# A minibinder against a DUF4180 domain-containing protein

A tyrosine at the end of a helix, set between an asparagine and an arginine, marked the binding site on a DUF4180 domain-containing protein from Alphaproteobacteria. A 66-residue minibinder with three helices and a long central loop was varied against this site. All structures and changes in binding came from computation, and none was checked experimentally.

Target sequence: MIVYNLHGERVAEVGERGAPLDSERDAVELIAEAISSDARFVAIPAERLSQDFFRLSTKKAGEFIQKFVNYRLRLAILGDISTHVQSSEPLAAFVAESNRGKSIWFVRDSHELHARLAPPALASAD

Starting binder sequence: PPPPRSPADAEDQAYLREMRREGISIYGIKPWEPPEISDEELEILERVFGSPEVVAAFIAELRAPQ

In the starting model, binder helices 2 and 3 lay against that tyrosine, Tyr71. The central loop reached the target's Phe94, and helix 1 lay beside its Leu56 and Pro90. Each variant was made from, and compared with, the best design so far, here called the working design.

## The Tyr71 patch and the binder helices

The first variant changed binder Trp32 to Leu and Leu62 to Thr. Trp32, in the central loop, had rested on the target's Val69, Asn70 and Arg72 and hydrogen-bonded to the Asn70 backbone. Leu62, in helix 3, had lain against target Tyr71 and Arg72. The result was a large predicted loss, and the variant was discarded. Leu32 no longer reached Asn70, and Thr62 kept its backbone hydrogen bond to Arg72 but stopped packing against it. Smaller side chains probably covered this patch less well, although neither mutation was tested alone.

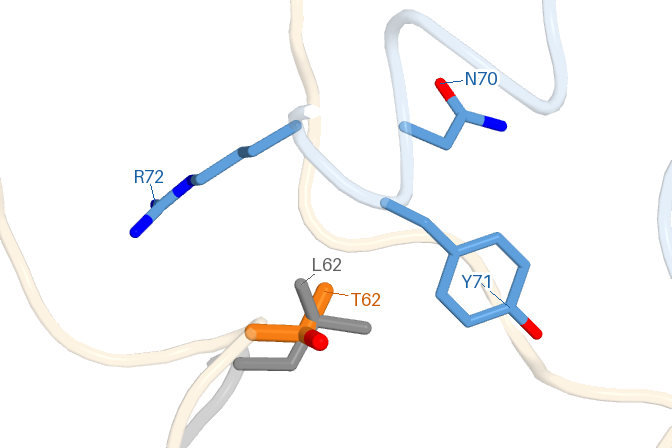
Binder Leu62 to Thr is shown beside target Asn70, Tyr71 and Arg72, with the old side chain gray, the new one orange and target residues blue. Dashes in these pictures mark polar contacts in a single prediction; the discussion ignores those that don't recur across predictions.

Binder Tyr15, which lay in helix 1 against the target's Leu56, Ser57 and Lys59, was changed to Arg. Predicted affinity was about the same, and Tyr15 stayed. Arg15 made no lasting contact with the target, but binder Arg20 gained a salt bridge to target Glu97, which may have helped compensate.

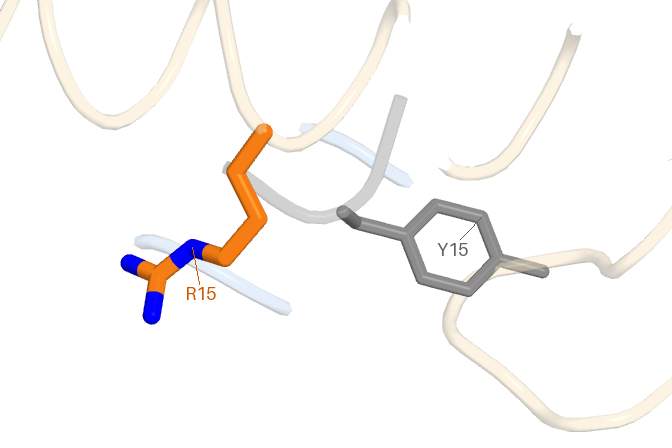
Binder Tyr15 to Arg is shown with the old binder laid onto the new pose and no target residue near enough to draw.

In helix 2, Glu40 to Gln was combined with Val48 to Asp. Glu40 had formed a salt bridge with the target's Arg25, and Val48 had touched its Ala32 and Glu33. The pair came out level in the prediction and was not adopted. Gln40 still lay against Arg25, without the charge pairing, while Asp48 kept the Ala32 contact and hydrogen-bonded to the Glu33 backbone. Position 48 seemed able to accommodate a polar group.

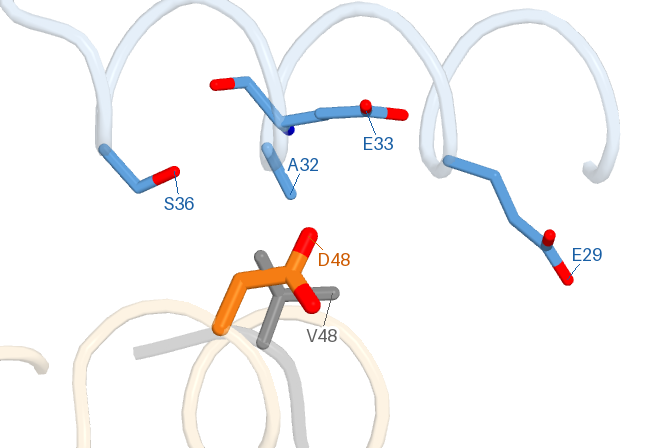
Binder Val48 to Asp is shown with target Glu29, Ala32, Glu33 and Ser36.

## The binder's central loop and the acids of helix 2

Binder Ile26, a loop residue with no persistent target contact, was changed to Asp. This variant outperformed in silico and became the working design. The only new neighbor for Asp26 was the like-charged target Glu97, so the contacts did not explain the gain. Replacing a possibly exposed hydrophobic group with a residue suited to turns may have favored the loop's bound shape.

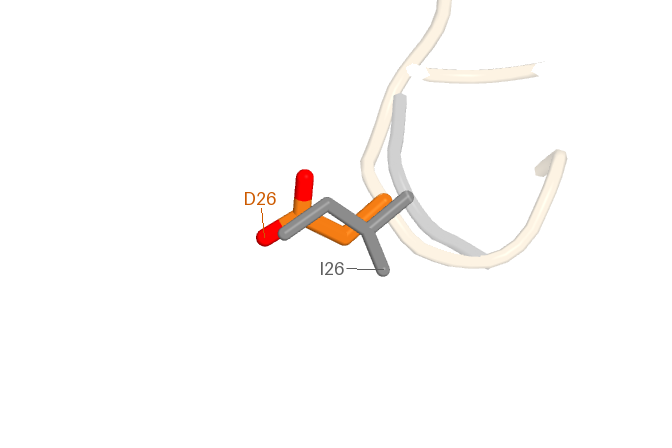
Binder Ile26 to Asp is shown with no target residue close enough to draw.

The adjacent Tyr27 was then changed to Pro. Its ring had lain against the target's Leu56 and Phe94, with a hydrogen bond to Glu97. The variant was a poorer predicted binder and was set aside. Pro27 retained both hydrophobic partners but lost Glu97, perhaps because its small ring did not span the patch in this pose.

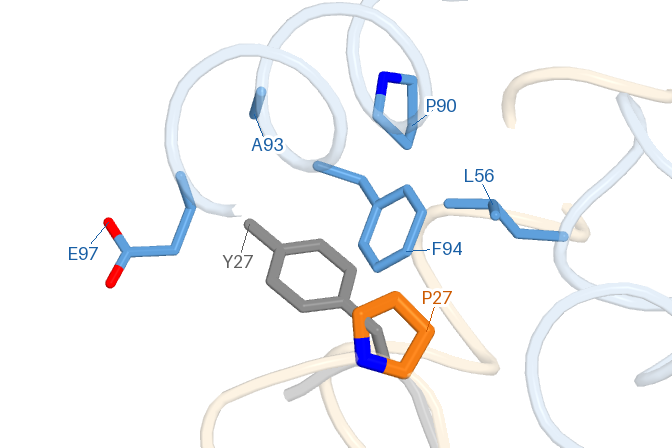
Binder Tyr27 to Pro is shown with target Leu56, Pro90, Ala93, Phe94 and Glu97.

Changing the same Tyr27 to Phe removed only the hydroxyl from that ring. No appreciable change in binding was predicted, and tyrosine was retained. Phe27 rested on target Ala93, Phe94 and Glu97, which suggested that packing could stand in for the hydrogen bond.

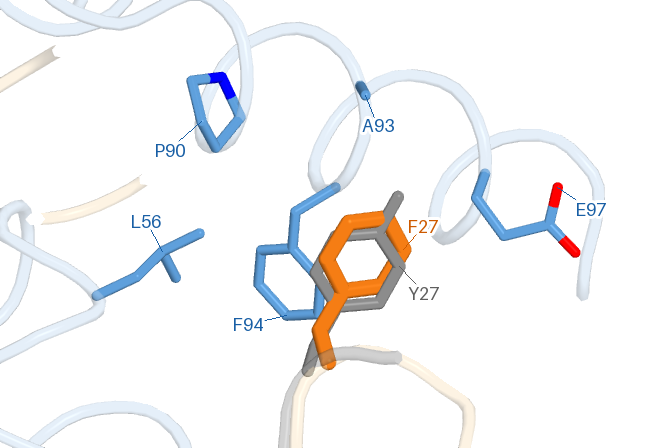
Binder Tyr27 to Phe is shown with target Leu56, Pro90, Ala93, Phe94 and Glu97.

Binder Glu40, the salt-bridge partner of target Arg25, was next changed to Gln on its own. The variant performed on a par with the working design in silico and was not kept. Gln40 only grazed Arg25. As in the earlier double mutant, the ion pair appeared dispensable, possibly because water competed for both charges.

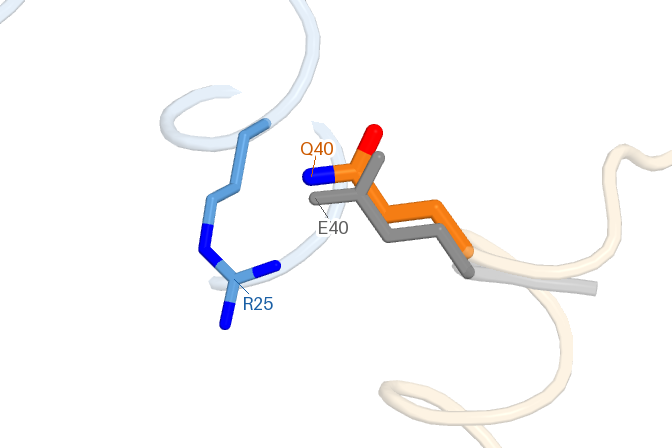
Binder Glu40 to Gln is shown with target Arg25.

Binder Glu41 was changed to Pro. This helix 2 acid had touched the target's Val28, formed a salt bridge with Lys67 and hydrogen-bonded to Tyr71. The variant came out behind in the prediction, so Glu41 remained. Pro41 kept only the Val28 contact, and binder Leu45 also lost touch with Tyr71. The missing polar bonds were a likely cause, though proline may also have distorted the helix.

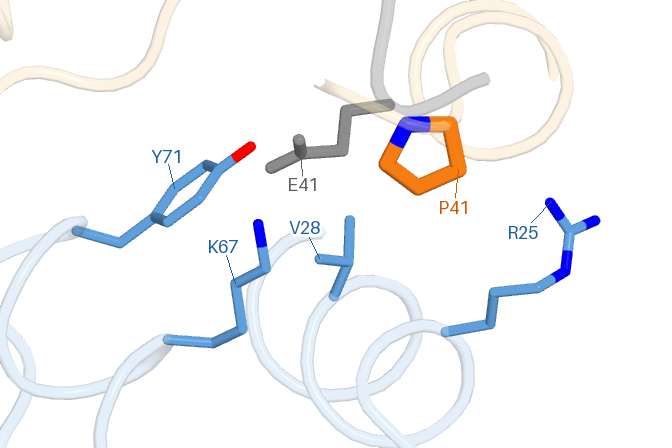
Binder Glu41 to Pro is shown with target Arg25, Val28, Lys67 and Tyr71.

The next variant paired Glu11 to Asp, in helix 1, with Tyr27 to Glu. Glu11 had formed a salt bridge with target Arg55, and Tyr27 had contacted target Leu56, Phe94 and Glu97. Predicted affinity was lower, and both mutations were dropped. The shorter Asp11 lost Arg55, which paired with binder Asp12 instead. Glu27 placed a negative charge near Glu97, and binder Ile29 lost contact with Phe94. Either mutation could have been responsible.

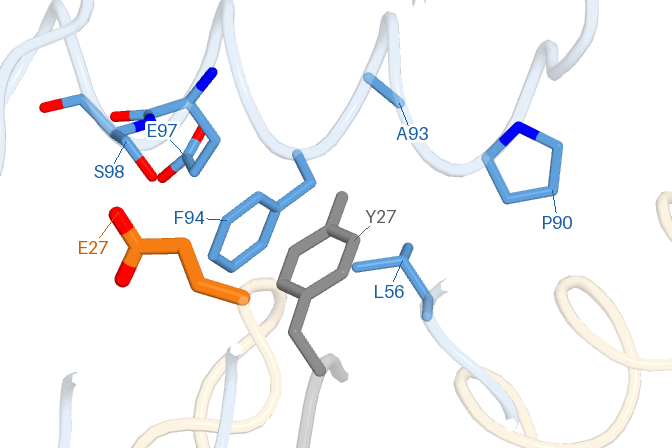
Binder Tyr27 to Glu is shown with target Leu56, Pro90, Ala93, Phe94, Glu97 and Ser98.

## Around the target's Pro90 and Arg25

Binder Asp9, in helix 1, was lengthened to Glu. It had touched target Ser88 and hydrogen-bonded to the Glu89 backbone. This gave a predicted gain, and Glu9 joined Asp26 in the working design. Its partners were unchanged, while binder Tyr27 shifted from target Leu56 toward Ala93 and Glu97. The extra methylene may have let the same hydrogen bond form with less strain.

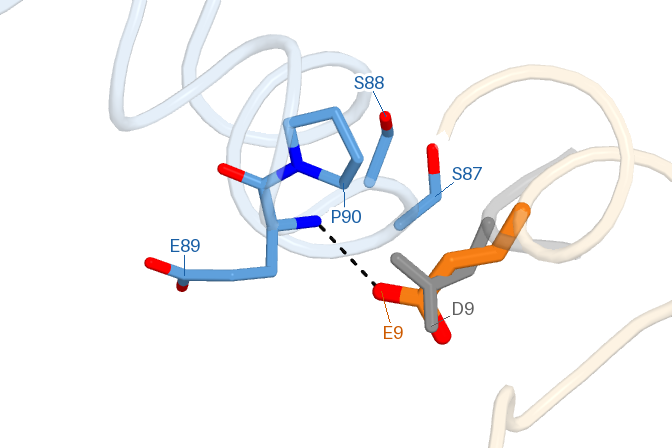
Binder Asp9 to Glu is shown with target Ser87, Ser88, Glu89 and Pro90.

Helix 2 then received Ile44 to Phe and Arg47 to His. Ile44 had nestled against the target's Arg25, Val28 and Glu29, and Arg47 had paired with Glu29 while lying near the like-charged Arg25. The variant underperformed in silico and was abandoned. Phe44 lost Arg25, His47 made no sustained contact, and binder Leu45 came away from target Tyr71. The bulky ring, the lost salt bridge or both may have loosened the helix.

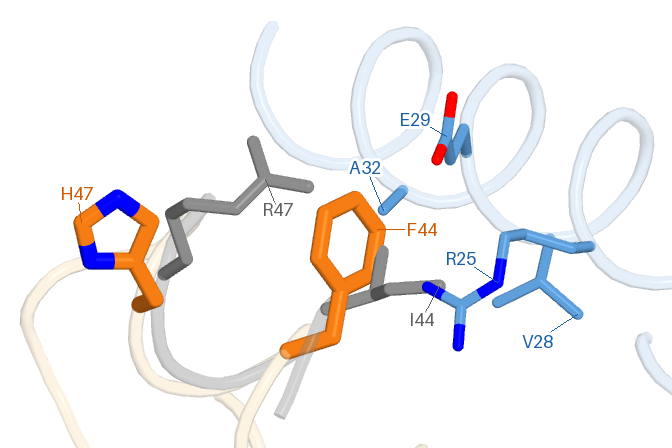
Binder Ile44 to Phe and Arg47 to His are shown with target Arg25, Val28, Glu29 and Ala32.

Tyr27 to Pro was tried again, now that the binder's tyrosine rested on target Ala93, Phe94 and Glu97. This time predicted affinity was essentially unchanged, and the working design stood. Pro27 kept both Phe94 and Glu97, so the cost of proline seemed to depend on how the loop settled.

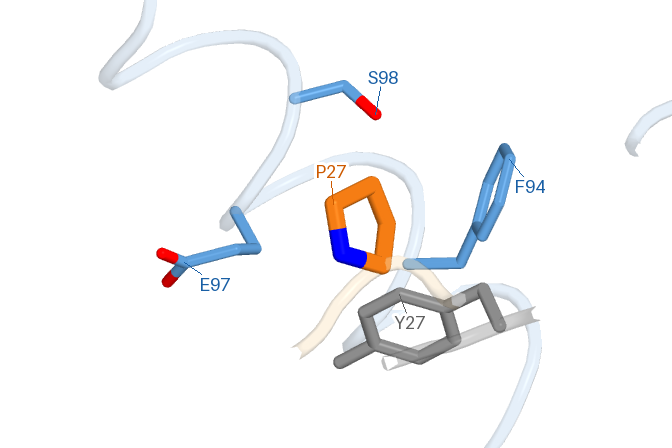
Binder Tyr27 to Pro is shown with target Phe94, Glu97 and Ser98, the old binder having been laid onto the new pose.

Gln13 to Met, in helix 1, was combined with Ala64 to Gln, in the binder's tail. Gln13 had lain against target Pro90, whereas Ala64 had only brushed target Arg72. The variant came out ahead in the prediction, and both mutations entered the working design. Met13 offered Pro90 a more hydrophobic partner, and Gln64 hydrogen-bonded to Arg72 through its backbone. Both were plausible contributors, but their effects were not separated.

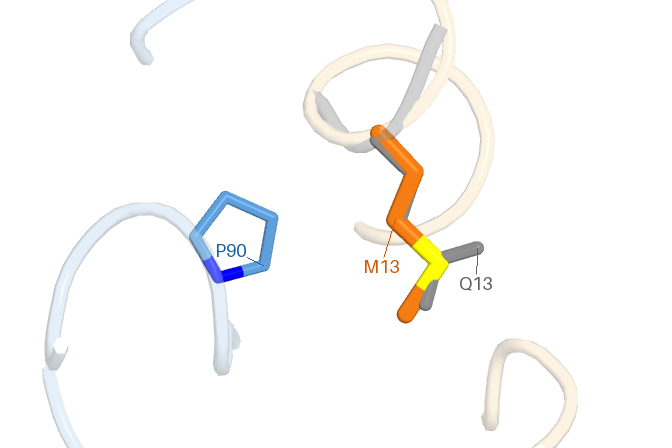
Binder Gln13 to Met is shown with target Pro90.

## The binder's central loop and helices 1 and 3

Binder Gly23, a loop residue without regular target contact, was changed to Phe. The variant was a much poorer predicted binder and was rejected. Phe23 found no target partner either, but helix 1 lost the salt bridge from Glu11 to target Arg55 and the hydrogen bond from Asp12 to target Ser57. Glycine may have permitted a backbone turn that positioned this helix.

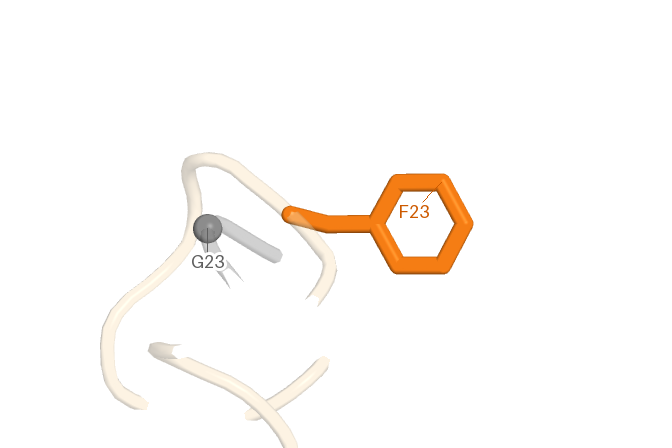
Binder Gly23 to Phe is shown with no target residue within drawing range.

Binder Tyr27, still on target Ala93, Phe94 and Glu97, was changed to Pro in the updated working design. A predicted loss followed, and tyrosine again stayed. Pro27 touched Leu56 and Phe94, as in its first test. Proline thus fell behind in both models where it left Glu97 and held level where it kept that contact, suggesting that an aromatic ring spanned the patch more dependably.

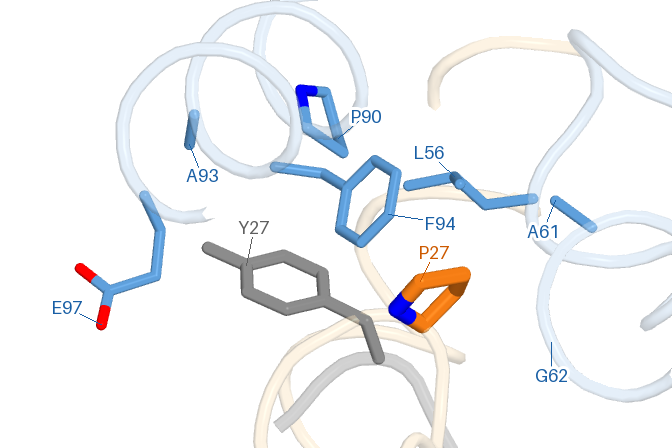
Binder Tyr27 to Pro is shown with target Leu56, Ala61, Gly62, Pro90, Ala93, Phe94 and Glu97.

Binder Ile29, which extended from the loop onto the target's Gly62, Ile65 and Phe94, was changed to Ser. Predicted affinity was far lower, and the mutation was not retained. Ser29 lost these partners and touched only target Gln66. A small polar side chain probably left the hydrophobic hollow unfilled.

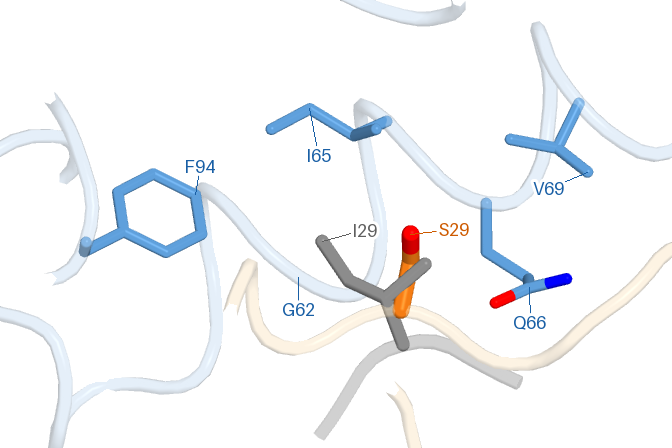
Binder Ile29 to Ser is shown with target Gly62, Ile65, Gln66, Val69 and Phe94.

Binder Tyr15, still against target Leu56, Ser57 and Lys59, was changed to Met. The variant underperformed in silico and was not carried forward. Met15 kept the same partners, while target Arg55 switched its salt bridge from binder Glu11 to Asp12. Since arginine had been tolerated here without any lasting contact, packing at position 15 did not explain the loss.

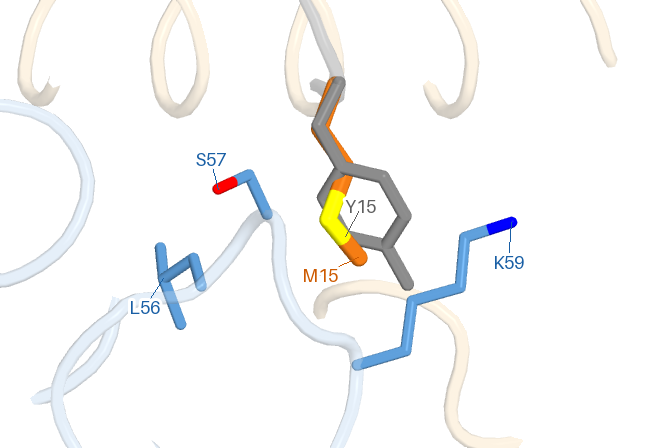
Binder Tyr15 to Met is shown with target Leu56, Ser57 and Lys59.

Binder Glu61, in helix 3 and scarcely in contact with target Arg72, was changed to Arg. The prediction showed neither a clear gain nor a clear loss, and Glu61 was kept. Arg61 had no stable target partner, so the charge reversal probably lay too far outside the interface to matter.

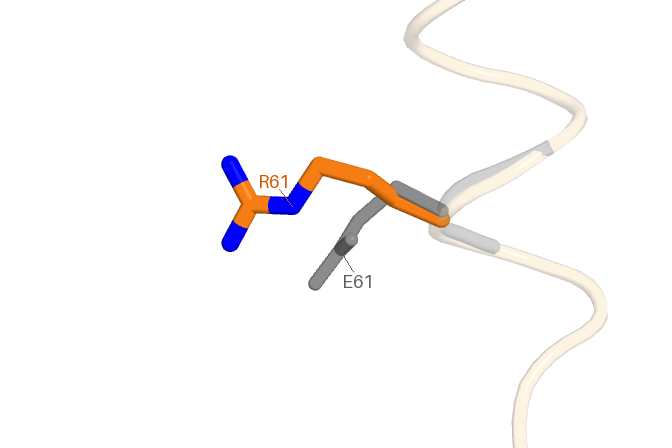
Binder Glu61 to Arg is shown with no target residue near enough to include.

## The interface as a whole

The best design carried Asp9 to Glu, Gln13 to Met, Ile26 to Asp and Ala64 to Gln. It came out far ahead of the starting binder in the prediction, and its interface was modelled with confidence.

Final binder sequence: PPPPRSPAEAEDMAYLREMRREGISDYGIKPWEPPEISDEELEILERVFGSPEVVAAFIAELRQPQ

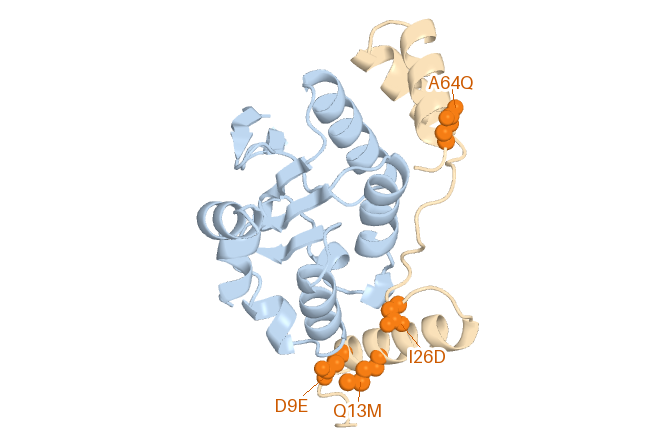
The final complex is shown with the target pale blue, the binder pale orange and the side chains that differ from the start as orange spheres.

The predictions favored a hydrophobic side chain such as Ile at binder position 29, against the target's Gly62, Ile65 and Phe94, with an aromatic ring beside it at 27. Around target Tyr71, they favored an acid at 41 that also reached Lys67, and the large Trp32 and Leu62 as a pair. Binder Ile44 with Arg47 suited the target's Val28 and Glu29. Helix 1 did best with Glu9, Tyr15 and Met13, the last tested only alongside Gln64. Away from direct packing, the binder loop preferred Asp at 26 and Gly at 23, while positions 40, 48 and 61 tolerated the changes in charge that were tried. The predictions argued against a small polar residue at 29, bulk at 23, methionine at 15, and proline at 41 or, less consistently, at 27.